The target was a PIN domain-containing protein: MKGLDTNVIVRFLVRDDESQWQQADRYINQALENHQTCLINNIVLCEVAWVLRSRYKIKRDQLITILETLLNTNIFVFENSDDIAWAINQMKSGNADFSDYLIVRINQQAGCDETASFDVKLGQLSQVYRLGS

The starting nanobody, numbered sequentially along its chain, was: QVQLVESGGALVQPGGSLRLSCAASGFTGRVFRDRWYRQAPGKEREWVAGILSGIDYPSYEDSVEGRFTISRDDARNTVYLQMNSLKPEDTAVYYCTKMLIDAETKELNNYWGQGTQVTVSS

Computed backbone of the complex, before any changes:
């Protein structure tokens, strides 16, 4: 199993640097040919989501499609696929960012009674205590 | 068996247009991404255009941007390359490649077509 950095995944998904794009593409294709898996940890996945949205201006519905595609592709391994699936589903019905939903989920799974947040978009979740109304 | 079939390559005069297509057959699942590559005689294969599934964000090699358009028909698992304002330097074998996700196993695999010849002669 190989670990992937944020930029390796981003270059694999989109092309904006010829040299790095070719190297990332080659690395992941070699893993495919050798029947190896690639880990995308929670930090990397949150950074990928942010980079695609903020730098590449990928729209929310398209970002959801990318995240679901990664989750449903068996070369990619995650820290907890159920946490990722939950966060993606919240993006479909709410307006908060992927990383925000994942934070709430991870805290809940760790035994937190609630997650405190200033974010209005998260405040609709029963797991969230909204601050600064 | 998954098979990619390119078509549409032809001999055309400079300034002309061609539309290439690449259809996947023998496949159940969905397309992760589509790309077109080309290889001119005596040169290395180069990327031309690409698109991710479910996204309206095509990308192009600089020399073809504004002249070539990549598009998809998801219902037919077919990708197209519309080539306008063709130049002699566009002469090459054009290859499609698809990364496909199997519906049952969720395995991601990369497939290449056999290529279609485009010749632009002055």

All structures and changes in binding were computed by a model, not measured.

The first design changed the binder's arginine 33 to asparagine, in CDR1, and was predicted to weaken binding greatly. The arginine had formed a salt bridge with target Asp25, rested against target Phe12 and hydrogen-bonded to that residue's backbone. Short and neutral, asparagine probably could do little of this, although the model could not place the variant reliably.

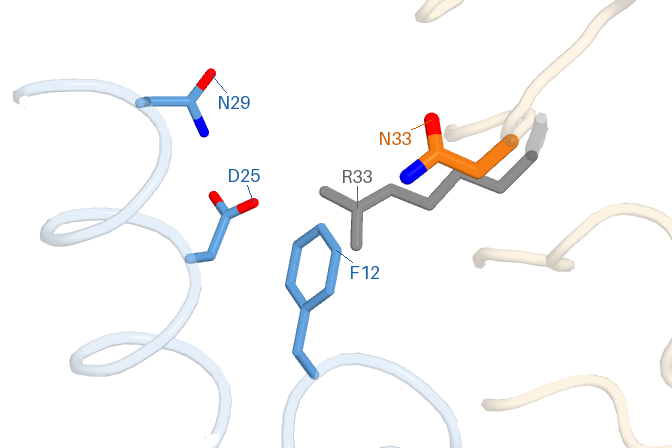
Arginine 33 to asparagine, with the old side chain in gray, the new one in orange, and target Phe12, Asp25 and Asn29 in blue. These views use one predicted model apiece and draw its polar contacts as dashes; the text counts only contacts that most of the models share.

In CDR3, lysine 106 to threonine was inferior by the score. The lysine had made a backbone-to-backbone hydrogen bond with target Asn74, which threonine could in principle keep. Its branched side chain may have disturbed the loop, but the variant's placement was uncertain and the contacts did not settle the cause.

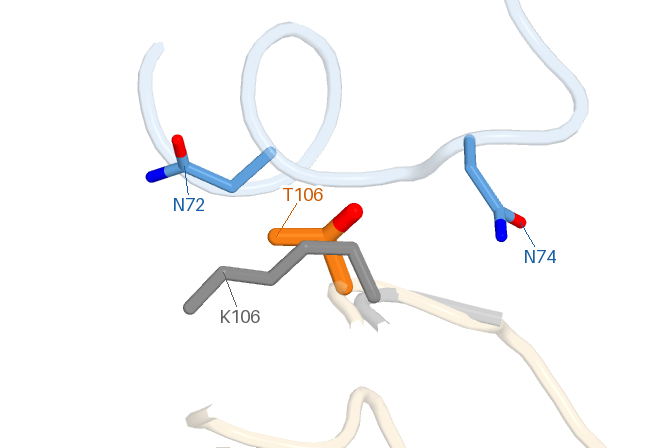
Lysine 106 to threonine, beside target Asn72 and Asn74.

Changing methionine 99 to lysine, also in CDR3, gave a much lower predicted affinity. Methionine had lain against the ring of target Phe12. No dependable complex emerged for the variant, but lysine would presumably have brought a charge into this nonpolar contact, where shedding water is costly.

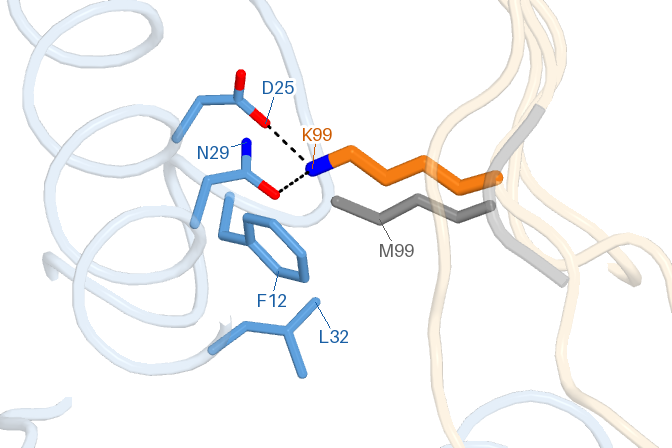
Methionine 99 to lysine, with target Phe12, Asp25, Asn29 and Leu32.

The CDR2 mutation leucine 52 to phenylalanine left predicted binding about the same and was not kept. Leucine had touched target Leu13, and the larger ring reached target Phe12 as well. Either hydrophobic side chain seemed to fit, with no evident benefit from the extra contact.

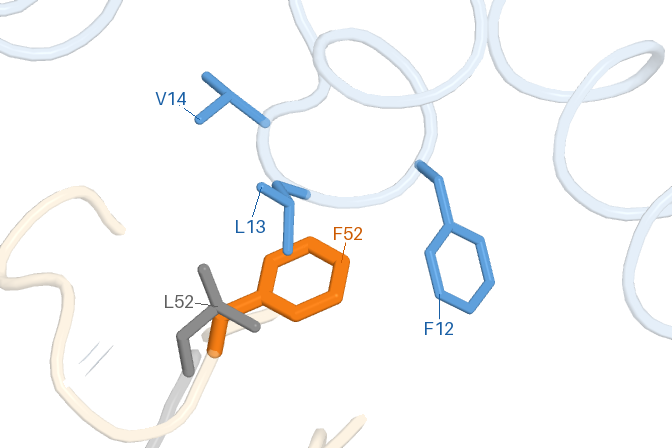
Leucine 52 to phenylalanine, near target Phe12, Leu13 and Val14.

With phenylalanine 32 changed to methionine in CDR1, the nanobody was far less likely to bind, by the model. The ring had nestled against target Phe12, Leu13 and Thr69, and the variant could not be positioned with confidence. Since methionine is also hydrophobic, the flat, rigid shape of the ring probably mattered.

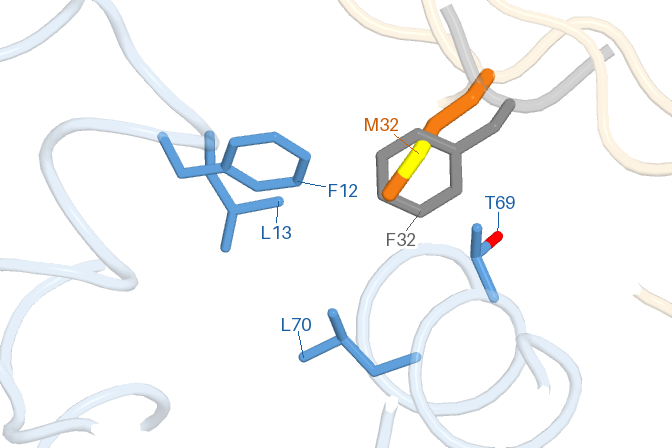
Phenylalanine 32 to methionine, among target Phe12, Leu13, Thr69 and Leu70.

Arginine 33 to tryptophan lowered the predicted affinity, leaving the starting nanobody as the baseline. Tryptophan offered a broad surface that might cover target Phe12, but no charge to pair with target Asp25. The modelled complex was too uncertain to show what it did instead.

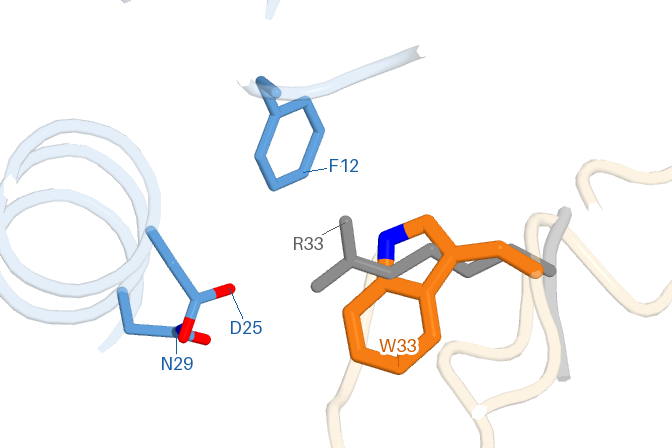
Arginine 33 to tryptophan, with target Phe12, Asp25 and Asn29.

Glutamate 107 to aspartate, in CDR3, was predicted to strengthen binding greatly, and this design became the baseline. Glutamate had simply leaned against target Asn74, whereas aspartate hydrogen-bonded to it. Shortening the side chain by one carbon preserved the charge and apparently set the carboxylate at a better distance from the amide. Elsewhere, binder Phe32 gained contact with target Phe76, while binder Asp62 came near the like charge of target Asp17, so the new bond was not the only difference.

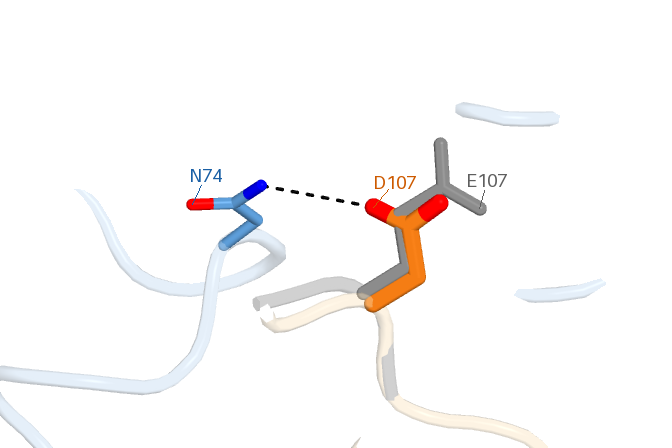
Glutamate 107 to aspartate, next to target Asn74.

On this baseline, phenylalanine 32 to arginine was far inferior by the score. The ring had occupied a largely nonpolar patch formed by target Phe12, Leu13, Thr69, Leu70 and Phe76. The variant had no reliable bound arrangement. Like methionine, arginine lacked the phenyl ring's shape, and its charge was probably a further burden.

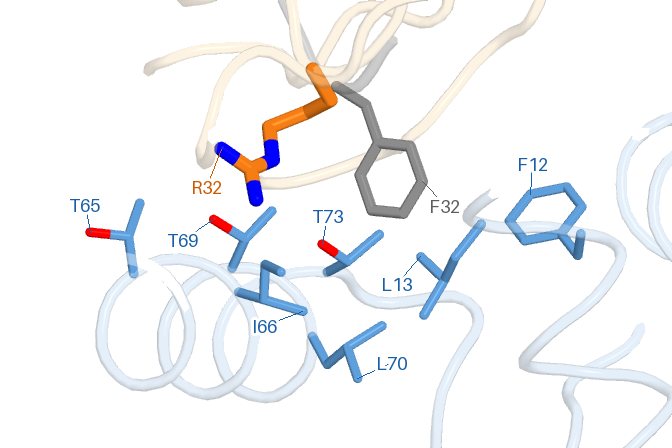
Phenylalanine 32 to arginine, laid onto the earlier design's pose, with target residues including Phe12, Leu13, Thr69 and Leu70.

Predicted affinity fell sharply when arginine 33 was changed to glycine. With no side chain, this position could neither pair with target Asp25 nor cover target Phe12 as before. Glycine may also have loosened CDR1, though the model gave no trustworthy structure in which to check.

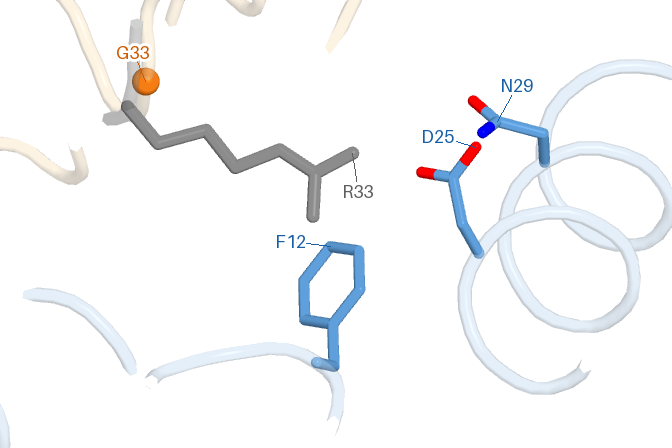
Arginine 33 to glycine, with target Phe12, Asp25 and Asn29.

Arginine 33 to isoleucine made binding much less likely, by the model, and left the complex poorly defined. Isoleucine supplied nonpolar bulk, but its short, branched side chain could not reproduce the bonds to target Asp25 and the backbone of target Phe12. Hydrophobicity alone seemed insufficient here.

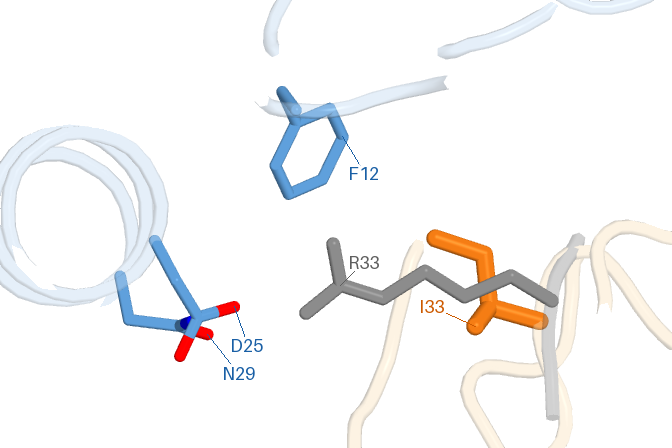
Arginine 33 to isoleucine, facing target Phe12, Asp25 and Asn29.

In CDR2, glycine 54 to isoleucine was far superior by the score and joined Asp107 in the baseline. Glycine had only grazed target Thr65, while isoleucine settled against target Ile66 and Thr69, and neighboring binder Ile55 gained contact with target Ile58. Covering this nonpolar stretch of helix was the likely benefit. Binder Phe32 meanwhile lost touch with target Leu70 and Phe76, and binder Asp62 moved away from target Asp17, perhaps easing a repulsion.

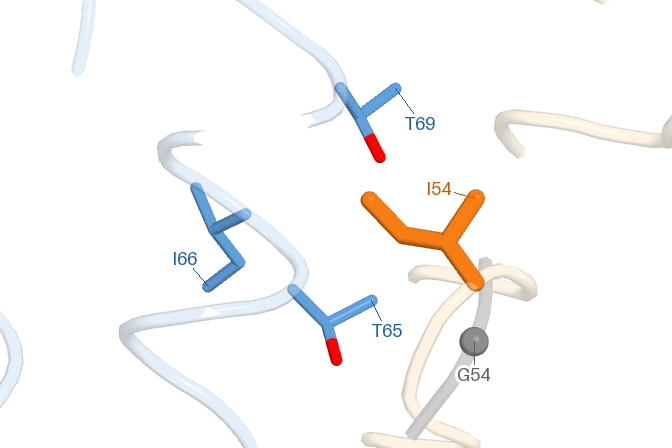
Glycine 54 to isoleucine, alongside target Thr65, Ile66 and Thr69.

Arginine 33 to lysine made little difference to predicted affinity, and the baseline stood. Lysine kept the salt bridge to target Asp25 and the hydrogen bond to the backbone of target Phe12, though not the packing against that residue. A long, positive side chain thus seemed an adequate substitute. Nearby, binder Arg35 gave up bonds to target Asp16 and the backbone of target Arg11 and Phe12, while it and binder Trp47 gained contact with target Trp21.

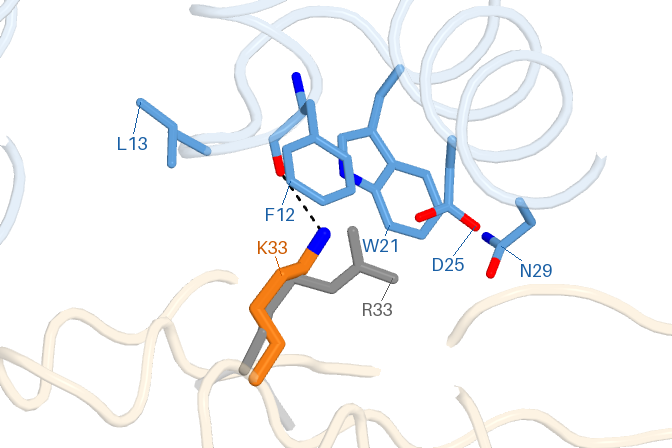
Arginine 33 to lysine, with target Phe12, Leu13, Trp21, Asp25 and Asn29.

The CDR3 mutation leucine 108 to valine was predicted to weaken binding. Both side chains met target Leu32 and Thr73, so the local partners did not explain the loss, although the shorter valine may have fitted less snugly. Changes farther away may have contributed: binder Arg35 and Tyr37 lost their bonds to target Asp16, and Arg35 also lost its bond to the backbone of target Arg11.

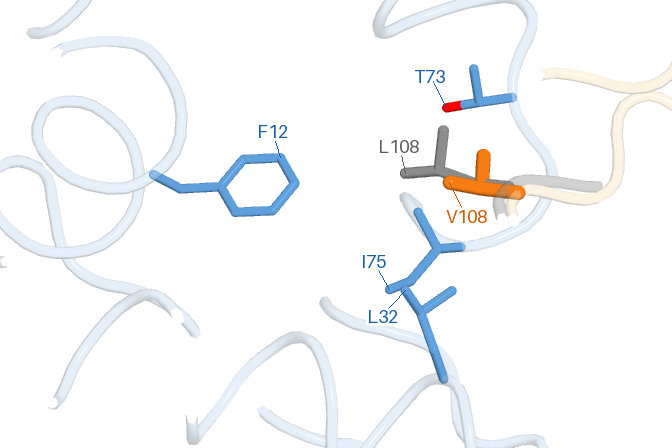
Leucine 108 to valine, among target Phe12, Leu32, Thr73 and Ile75.

A design changing lysine 106 to tyrosine was about level with the baseline by the score and was set aside. The backbone hydrogen bond with target Asn74 survived, and the ring added contact with target Asn72, while binder Arg35 lost bonds to target Arg11, Phe12 and Asp16. Lysine's charge therefore appeared dispensable, consistent with threonine's earlier difficulty being one of shape.

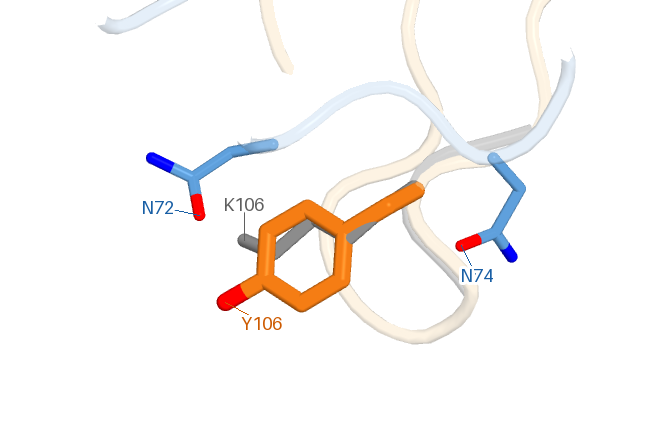
Lysine 106 to tyrosine, beside target Asn72 and Asn74.

Changing isoleucine 54 to asparagine gave a lower predicted affinity. Asparagine touched target Thr65 and hydrogen-bonded to target Thr69, but no longer lay against target Ile66. The new bond apparently did not repay the loss of hydrophobic contact, which glycine had also lacked.

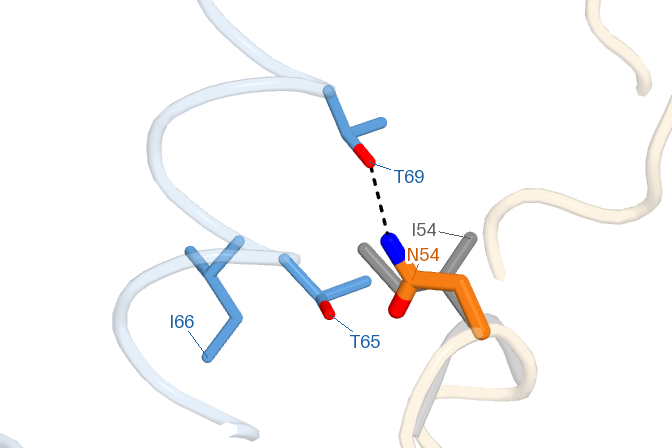
Isoleucine 54 to asparagine, near target Thr65, Ile66 and Thr69.

Arginine 33 to tryptophan, now made alongside Ile54 and Asp107, left the nanobody about as likely to bind, by the model, and was not adopted. Tryptophan only brushed target Phe12 and Asp25, while binder Met99 gained contact with target Leu32. These contacts did not readily explain why a mutation that had hurt the starting design was now tolerated. Better support from CDR2 and CDR3 may have reduced the dependence on position 33.

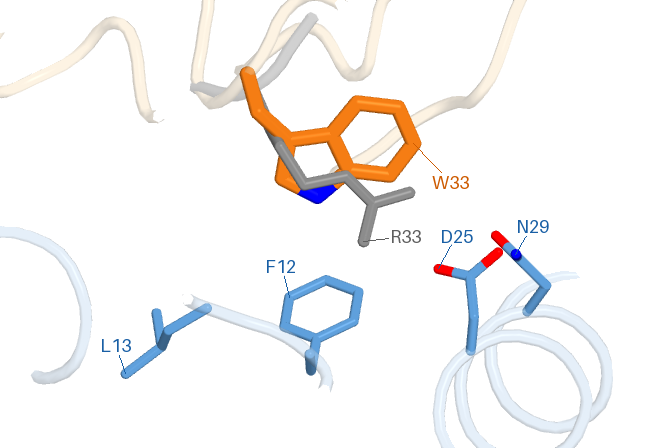
Arginine 33 to tryptophan, with target Phe12, Leu13, Asp25 and Asn29.

After mutation of arginine 33 to tyrosine, predicted binding was essentially unchanged, and the baseline again kept arginine. Tyrosine lay against target Phe12, Leu13 and Arg15, hydrogen-bonding to Arg15 and to the backbone of Phe12 and Leu13. This plausibly offset the missing salt bridge to target Asp25, the loss of bonds made by binder Arg35, and the approach of binder Glu61 to the like-charged target Glu18.

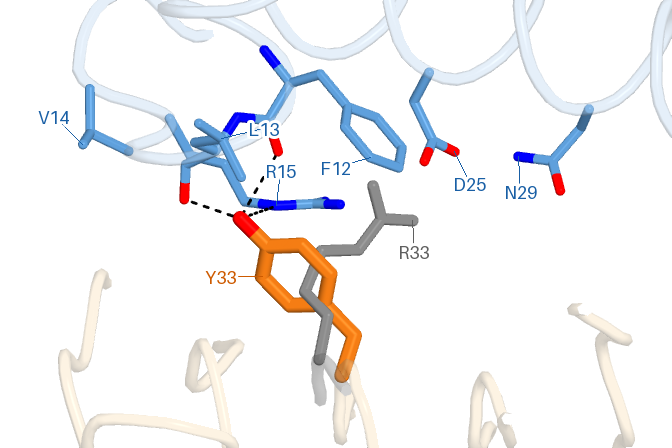
Arginine 33 to tyrosine, with target residues including Phe12, Leu13, Arg15 and Asp25.

The best design overall carried glycine 54 to isoleucine and glutamate 107 to aspartate, and had a confidently modelled interface and a far higher predicted affinity than the start: QVQLVESGGALVQPGGSLRLSCAASGFTGRVFRDRWYRQAPGKEREWVAGILSIIDYPSYEDSVEGRFTISRDDARNTVYLQMNSLKPEDTAVYYCTKMLIDAETKDLNNYWGQGTQVTVSS

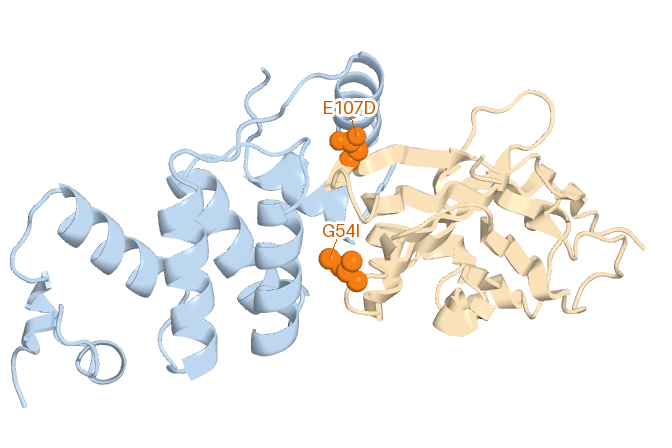
The whole final complex, with the target in pale blue, the binder in pale orange, and the side chains that differ from the start as orange spheres.

Against this target, the predictions favored well-fitted hydrophobic side chains from each binding loop. Binder Phe32 supplied an aromatic ring against target Phe12, Leu13 and Thr69, with binder Met99 also covering Phe12. Binder Ile54 covered target Ile66 and Thr69, binder Leu108 met target Leu32 and Thr73, and position 52 accepted leucine or phenylalanine.

Among the polar contacts, the predictions favored a short aspartate at binder position 107, bonding to target Asn74 together with the backbone of binder residues 105 and 106. Binder Arg33 and Arg35 paired with target Asp25, and Arg35 also with target Asp16. Once Ile54 and Asp107 were present, position 33 tolerated other long or large side chains, namely lysine, tryptophan and tyrosine. The predictions argued against glycine, asparagine or isoleucine there, though these were tried only on earlier baselines. They also disfavored methionine or arginine at 32, lysine at 99, glycine or asparagine at 54, threonine at 106 and valine at 108.